User: The target is the protein component of ribonuclease P from Bacteroidota, possibly a single domain of it.

Target sequence: MTSRATFKRKEKLKSRKTIQKLFNEGKSFSNFPIKAIYLPVEKQDFALKAGFAVSSKNFKKAVERNRVKRLMRESYRVQKNYLSEQLISTGQQLVVFFIYTSKELPDYHQVFQQMQIVLERIGKAIAAK

Starting nanobody: QVQLVESGGGLVQAGDSLRLSCAASGRTDDATPMGWFRQALGKEREFVAVIQALVGITYYTDSVKGRFTISRDNAKNTVYLQMNSLKPEDTAVYYCARSNTLSLRGYDDPSTYDYWGQGTQVTVSS

Predicted starting complex, target first:
Amino acid sequence: MTSRATFKRKEKLKSRKTIQKLFNEGKSFSNFPIKAIYLPVEKQDFALKAGFAVSSKNFKKAVERNRVKRLMRESYRVQKNYLSEQLISTGQQLVVFFIYTSKELPDYHQVFQQMQIVLERIGKAIAAK
Amino acid sequence: QVQLVESGGGLVQAGDSLRLSCAASGRTDDATPMGWFRQALGKEREFVAVIQALVGITYYTDSVKGRFTISRDNAKNTVYLQMNSLKPEDTAVYYCARSNTLSLRGYDDPSTYDYWGQGTQVTVSS
Repeated sequence: MTSRATFKRKEKLKSRKTIQKLFNEGKSFSNFPIKAIYLPVEKQDFALKAGFAVSSKNFKKAVERNRVKRLMRESYRVQKNYLSEQLISTGQQLVVFFIYTSKELPDYHQVFQQMQIVLERIGKAIAAK
Repeated sequence: QVQLVESGGGLVQAGDSLRLSCAASGRTDDATPMGWFRQALGKEREFVAVIQALVGITYYTDSVKGRFTISRDNAKNTVYLQMNSLKPEDTAVYYCARSNTLSLRGYDDPSTYDYWGQGTQVTVSS
């Protein structure tokens, strides 16, 4: 069994106070169908924490929103190690929120490719400071 | 392009309640903050309330805390301002505003908002 990518409790952005700080101070960008907002932070228990959201306007049924969230989390889970390893090596810590903005149910392959680009953009943005 | 249309203003007496609505249409990103501002005669436009509905964050100016509630309809691109226990000092034109970014940075500054409605008059008599 090769290494498997996991998405553990410590990697999930759940703190109400931290989410508020993220949205008050974070930088955001759009890479359709994904929007991201991110913020370097100090002193957290894991280098990279992530949260996911779906617009209620675009998906009125909870089952659809949950399906979209699962696809987003899965695409992130399998690709996040590139960014988290960069953060660890530089002693940086980051919180990020990903939002699905399309009205259409996602194709996993499209979400996978766009998440890769989003993660690379974030990594470059933090490195360029 | 975004169009914002306010409704629900009017003339009421002190102590009454009103609910303002702001319908957003056009090519919208519903993940961005929406807010309410007001402008009394002879005064600058001032912040009232903002909602980042995606994550459930709201802020209010101190003079309306506990009396006003900003909310968003889950299924619609509509934001509400429930105004209870109205005072003559609440008399103003109320404007709906929308940002084009996810961030709440500068939420109380009108210059951080990209789209504005035409306003609705609220008049509170004693």

Where does the nanobody sit?

Expert: It covers a sheet surface that includes target Ile37, Ala53, Phe97 and Ile99, beside a helix carrying Gln20, Phe23 and Asn24. The nanobody's CDR2 and CDR3 loops meet this area, while CDR1 reaches target Lys35, Ser55 and Lys57. Numbering is sequential along each chain, not an antibody scheme. All structures and binding changes here come from a model's prediction of each variant's interface, not from measurement.

User: What does I57E+S103L do?

Expert: Computed binding falls sharply. Binder Ile57 originally rests against target Gln20 and Phe23, and binder Ser103 hydrogen-bonds to the Phe23 backbone. The variant cannot be placed reliably, so its contacts are unknown and neither mutation can be singled out. The starting sequence remains the working design.

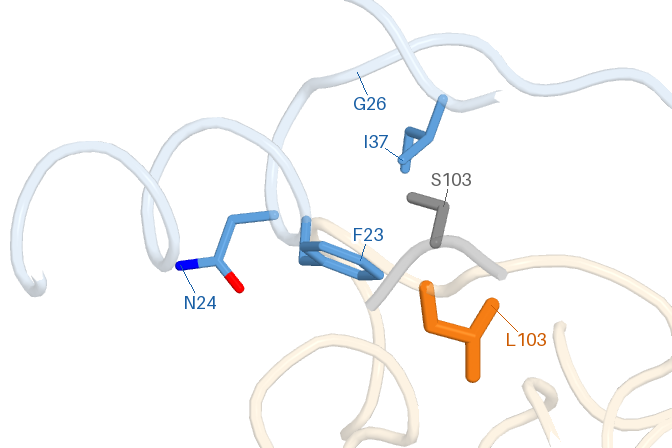
S103L overlaid on the earlier pose, with the old side chain gray, the new one orange, and target Phe23, Asn24, Gly26 and Ile37 blue. In every panel, a dashed line is a polar contact in that particular model; only those that persist from model to model count as bonds in the text.

User: And I57V alone?

Expert: Computed binding goes down, so Ile57 stays. Valine still touches target Gln20 but no longer reaches Phe23, and binder Tyr59 loses its hydrogen bond to Gln20. The shorter side chain probably covers the helix less well.

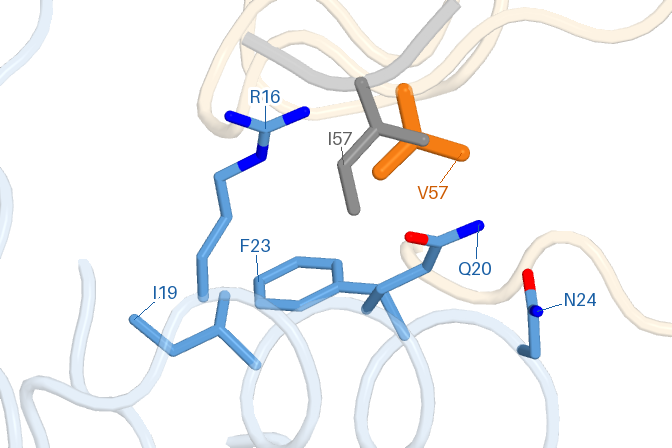
I57V beside target Gln20, Phe23 and Asn24.

User: What about Q52S+I57L+S103A?

Expert: Computed binding is about level, and the mutations are not kept. Binder positions 52 and 57 stop packing against target Phe23, and alanine cannot make serine's side-chain hydrogen bond. New contacts, including binder Ala31 with target Ile99 and binder Thr32 with target Lys35, may compensate.

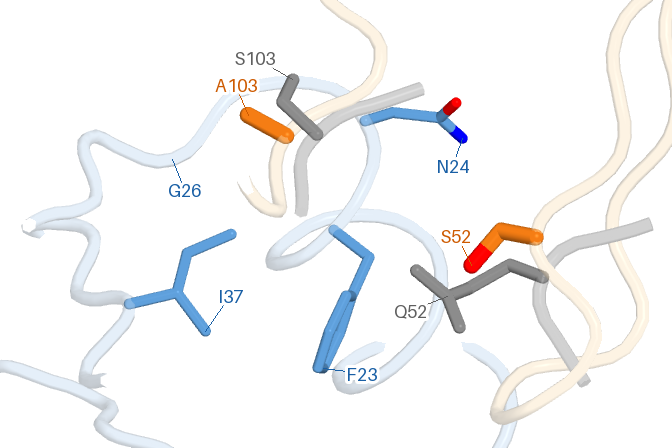
S103A and Q52S near target Phe23, Asn24, Gly26 and Ile37.

User: How does Q52N+T101S fare?

Expert: There is little change in computed binding. Binder Asn52 only grazes target Phe23, where glutamine packed, while Ser101 turns a marginal contact with target Ser28 into a hydrogen bond. Gains and losses may cancel, and the working design stands.

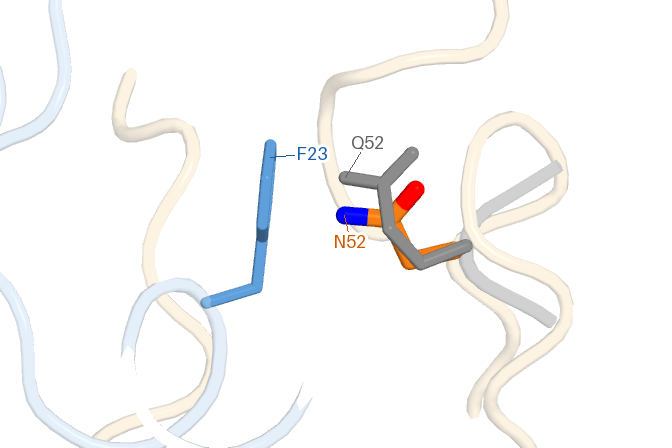
Q52N next to target Phe23.

User: What happens with D29T?

Expert: It lowers computed binding and is dropped. Binder Asp29 forms a salt bridge with target Lys35, whereas neutral threonine hardly reaches it. No other contact changes, which suggests that the charge pair matters.

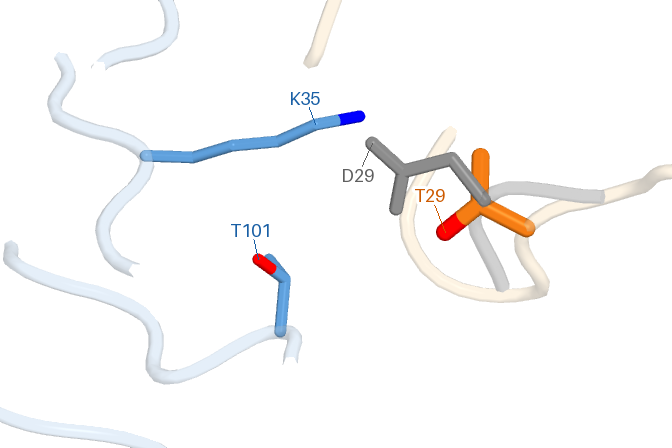
D29T with target Lys35 and Thr101.

User: And V55F+T101P?

Expert: Computed binding goes far down, and neither is kept. Binder Val55 lies against target Ile19, Phe23 and Phe97, with a backbone hydrogen bond to Arg16, while binder Thr101 skims target Ser28. The variant has no dependable pose to explain the loss. Proline could distort CDR3, but this step does not separate the two mutations.

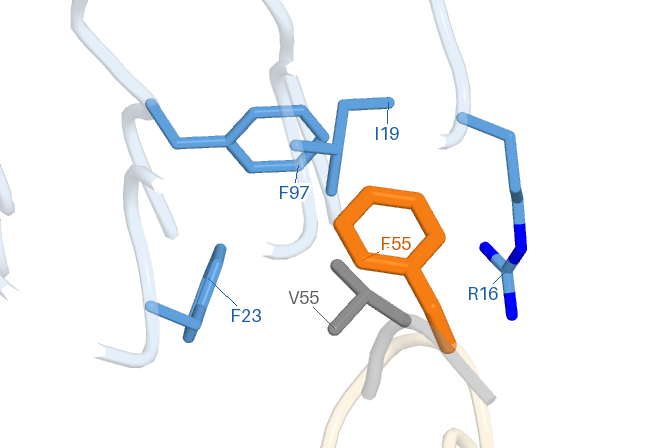
V55F overlaid on the earlier pose, among target Arg16, Ile19, Phe23 and Phe97.

User: What does T32E+I57K give?

Expert: Computed binding holds roughly steady. Binder Glu32 makes a salt bridge to target Lys35, which threonine only brushed. Binder Lys57 gives up isoleucine's packing on target Gln20 and Phe23, and just grazes Asn24. The new charge pair may offset that loss. The working design is unchanged.

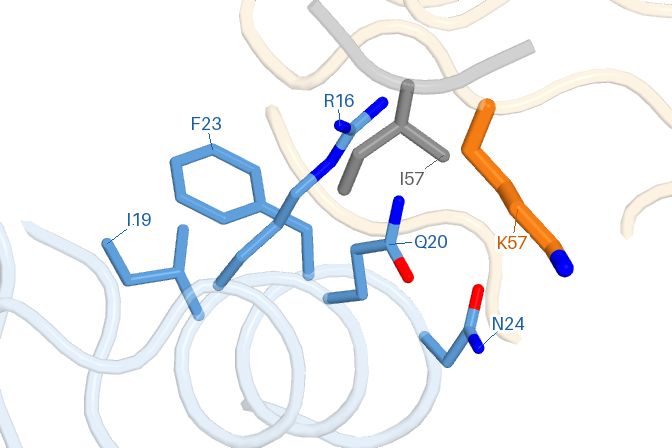
I57K near target Gln20, Phe23 and Asn24.

User: How about D30T+V55L?

Expert: This step brings a large drop in computed binding and is set aside. Binder Asp30 had hydrogen-bonded to target Ser55 and leaned on Lys57, and binder Val55 had occupied the patch around target Phe23. With no trustworthy placement for the variant, the cause stays open.

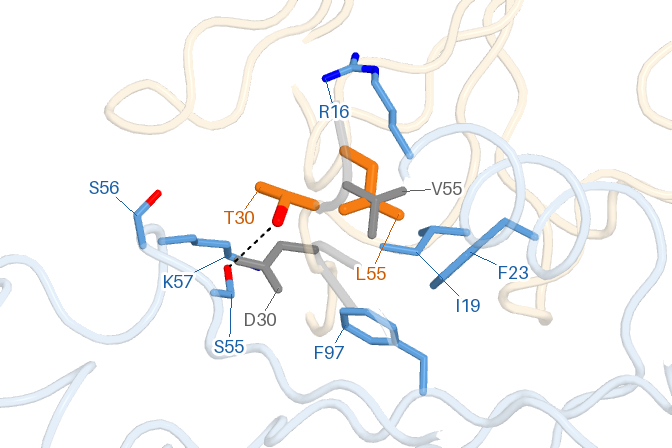
V55L and D30T with target Ile19, Phe23, Ser55, Lys57 and Phe97.

User: And D30Q+L54Y?

Expert: Computed binding stays about the same, so neither carries forward. Binder Gln30 still touches target Lys57 but lacks the hydrogen bond to Ser55. Binder Tyr54 retains leucine's contact with target Ala53, but not Phe23 or Ile99. New CDR3 contacts with target Lys35, Phe23 and Gly26 may make up the difference.

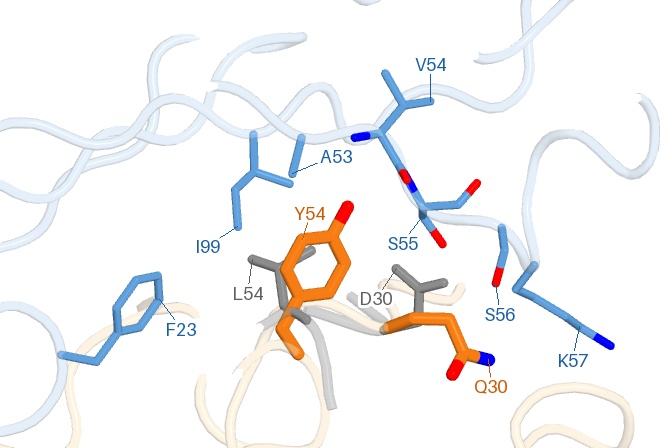
L54Y and D30Q near target Phe23, Ala53, Ser55, Lys57 and Ile99.

User: What does V55Y do?

Expert: Computed binding goes up, and this becomes the working design. Tyrosine keeps valine's contacts with target Ile19, Phe23 and Phe97, and packs against Arg16 in place of the backbone hydrogen bond. Elsewhere, binder Arg27, Ala31 and Thr32 gain contacts, while Asp30, Gln52 and Leu54 lose some. The benefit may come from the broad ring or from this resettling. Either way, bulk at position 55 alone seems unlikely to explain the earlier drops.

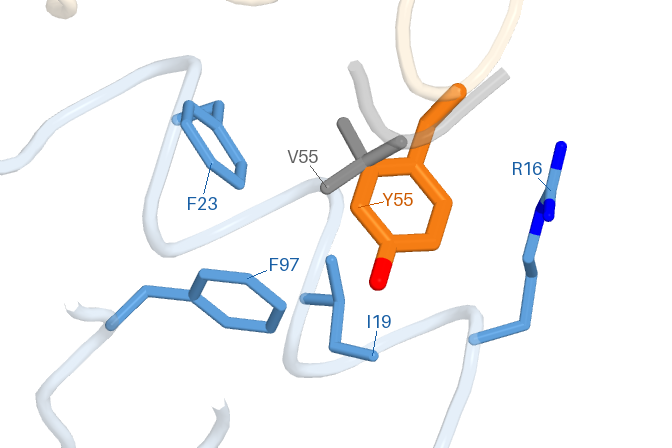
V55Y among target Arg16, Ile19, Phe23 and Phe97.

User: What comes of L54F+Y55V+R98L?

Expert: Computed binding rises, and all three enter the working design. Binder Leu54 had been packing only on target Ala53; phenylalanine spans Phe23, Ala53, Phe97 and Ile99, a hydrophobic surface suited to an aromatic ring. Binder position 55, back to valine, keeps only Phe23. Binder Leu98 makes no lasting contact but removes a positive charge near target Lys35. Fuller packing and less repulsion are both plausible, though their shares are unknown.

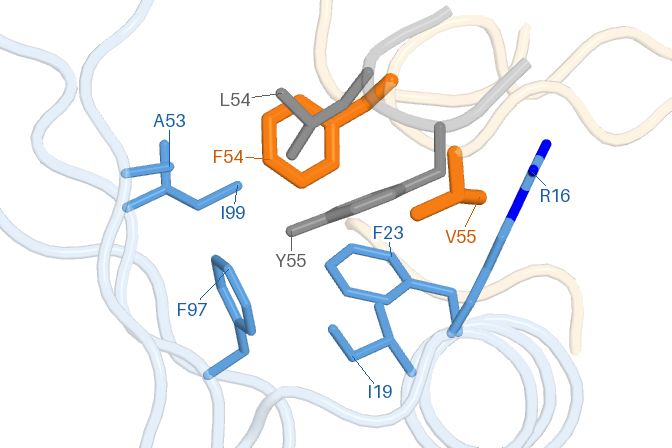
L54F and Y55V with target Phe23, Ala53, Phe97 and Ile99.

User: And T28P+D30S+F54Y?

Expert: Computed binding drops steeply, and the set is discarded. Binder Pro28 loses threonine's backbone hydrogen bond to target Asn58, while Ser30 preserves the bond to target Ser55 and touches Lys57. Binder Tyr54 keeps phenylalanine's partners except target Phe23. A constrained CDR1, a lost negative charge or a hydroxyl in a greasy site could each contribute.

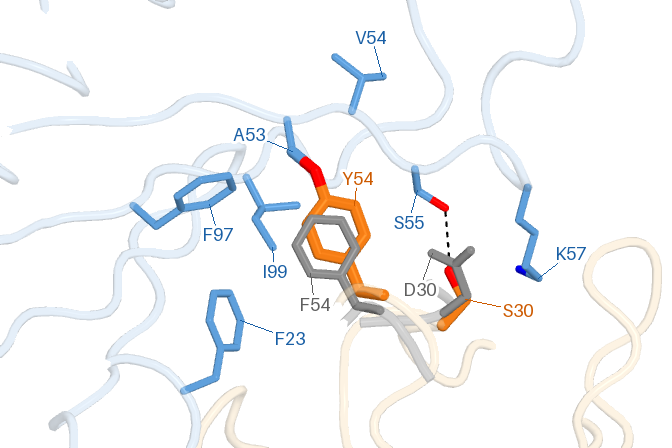
F54Y and D30S near target Phe23, Ala53, Ser55, Lys57, Phe97 and Ile99.

User: What about A31V+V55T?

Expert: The pair raises computed binding and joins the working design. Binder Val31 keeps alanine's contact with target Ile99 and also reaches Ser55. Binder Thr55 touches target Phe23 as valine did. Binder Asp29, Asp30 and Thr32 add contacts with target Thr101, the Lys57 backbone and Lys35, respectively. That suggests a snugger CDR1, though neither mutation is tested alone.

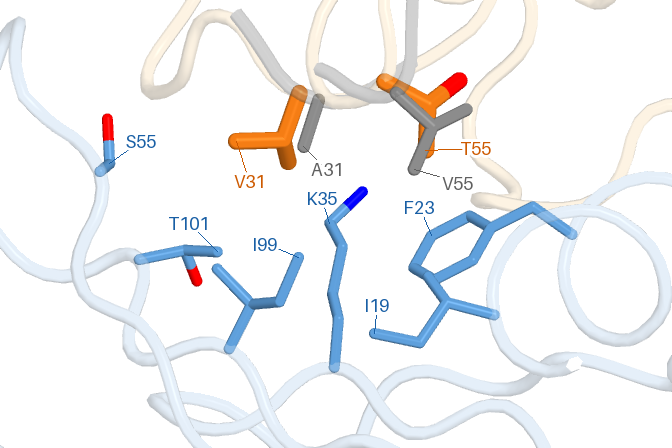
A31V and V55T with target Phe23, Lys35, Ser55 and Ile99.

User: How does D29S+V31A fare?

Expert: Computed binding goes down a long way, so both are rejected. Binder Ser29 loses the salt bridge to target Lys35 and most of the contact with Thr101. Binder Ala31 keeps target Ile99 but lets go of Ser55. This agrees with D29T, although the smaller residue at 31 may share the blame.

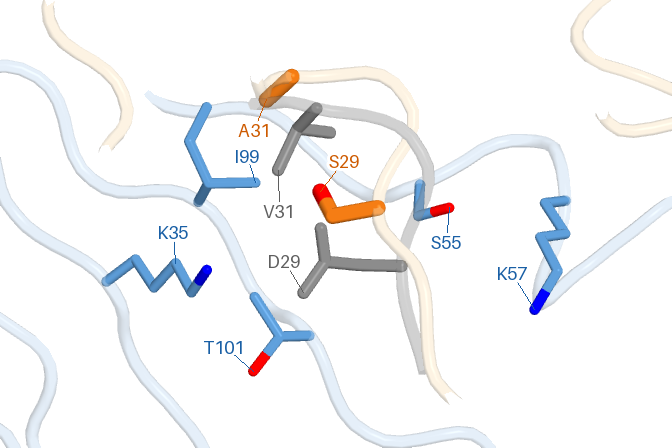
D29S and V31A beside target Lys35, Ser55, Ile99 and Thr101.

User: And L102F?

Expert: Computed binding falls heavily, and leucine stays. Binder Leu102 nestles among target Phe23, Lys35, Ala36, Ile37 and Ile99, with a backbone hydrogen bond to Ser28. Phenylalanine loses that bond, Phe23 and Ile99, and lies against Ser28 and Phe29 instead. Binder Asp30 also loses hydrogen bonds, though others appear elsewhere. The ring probably fits this hollow poorly and shifts the nanobody.

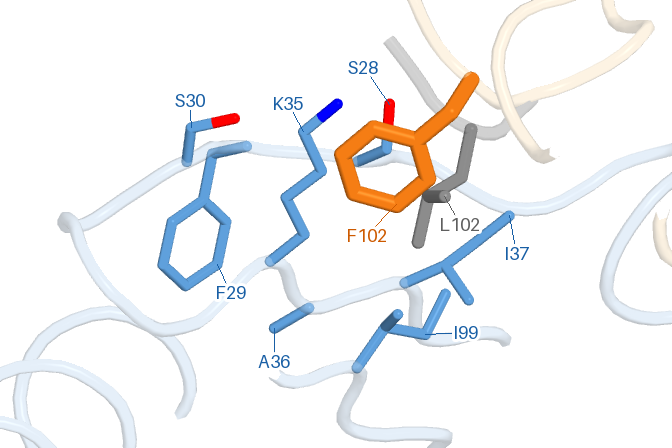
L102F among target Ser28, Phe29, Lys35, Ile37 and Ile99.

User: Which design comes out best overall?

Expert: The working design after A31V+V55T, with computed binding far above the start. Its net mutations are A31V+L54F+V55T+R98L, and its interface is predicted with confidence.

Final sequence: QVQLVESGGGLVQAGDSLRLSCAASGRTDDVTPMGWFRQALGKEREFVAVIQAFTGITYYTDSVKGRFTISRDNAKNTVYLQMNSLKPEDTAVYYCALSNTLSLRGYDDPSTYDYWGQGTQVTVSS

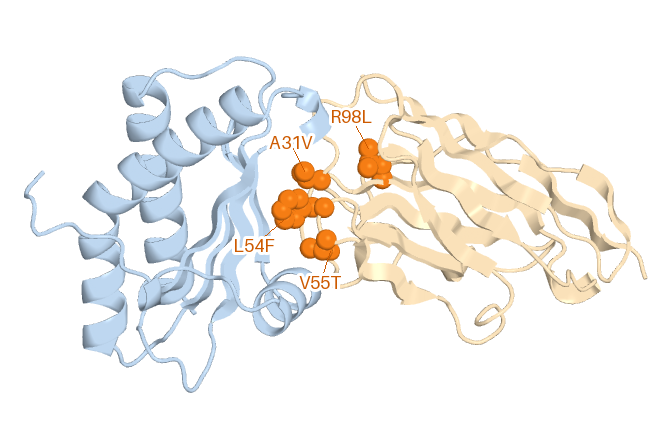
The final complex, with the target pale blue, the binder pale orange and side chains that differ from the start as orange spheres.

User: What does this target want from a binder?

Expert: The predictions favor hydrophobic cover over target Phe23 and the adjoining sheet, supplied by binder Phe54 and Leu102, with Val31 at the edge and Ile57 on the helix. Binder position 55 accommodates tyrosine beside Leu54, or valine or threonine beside Phe54.

Around that core, they favor an acidic binder residue at 29 to pair with target Lys35, and a neutral one at 98. Binder Asp30 hydrogen-bonds along target Ser55 to Lys57, and the backbone of binder Leu104 and Arg105 bonds to that of target Phe23 and Asn24.

The clearest things to avoid, each lowering computed binding on its own, are replacing Asp29 with threonine, shortening Ile57 to valine and enlarging Leu102 to phenylalanine. Support for Val31, Phe54, Thr55 and Leu98 is less direct, because each arrives alongside other mutations.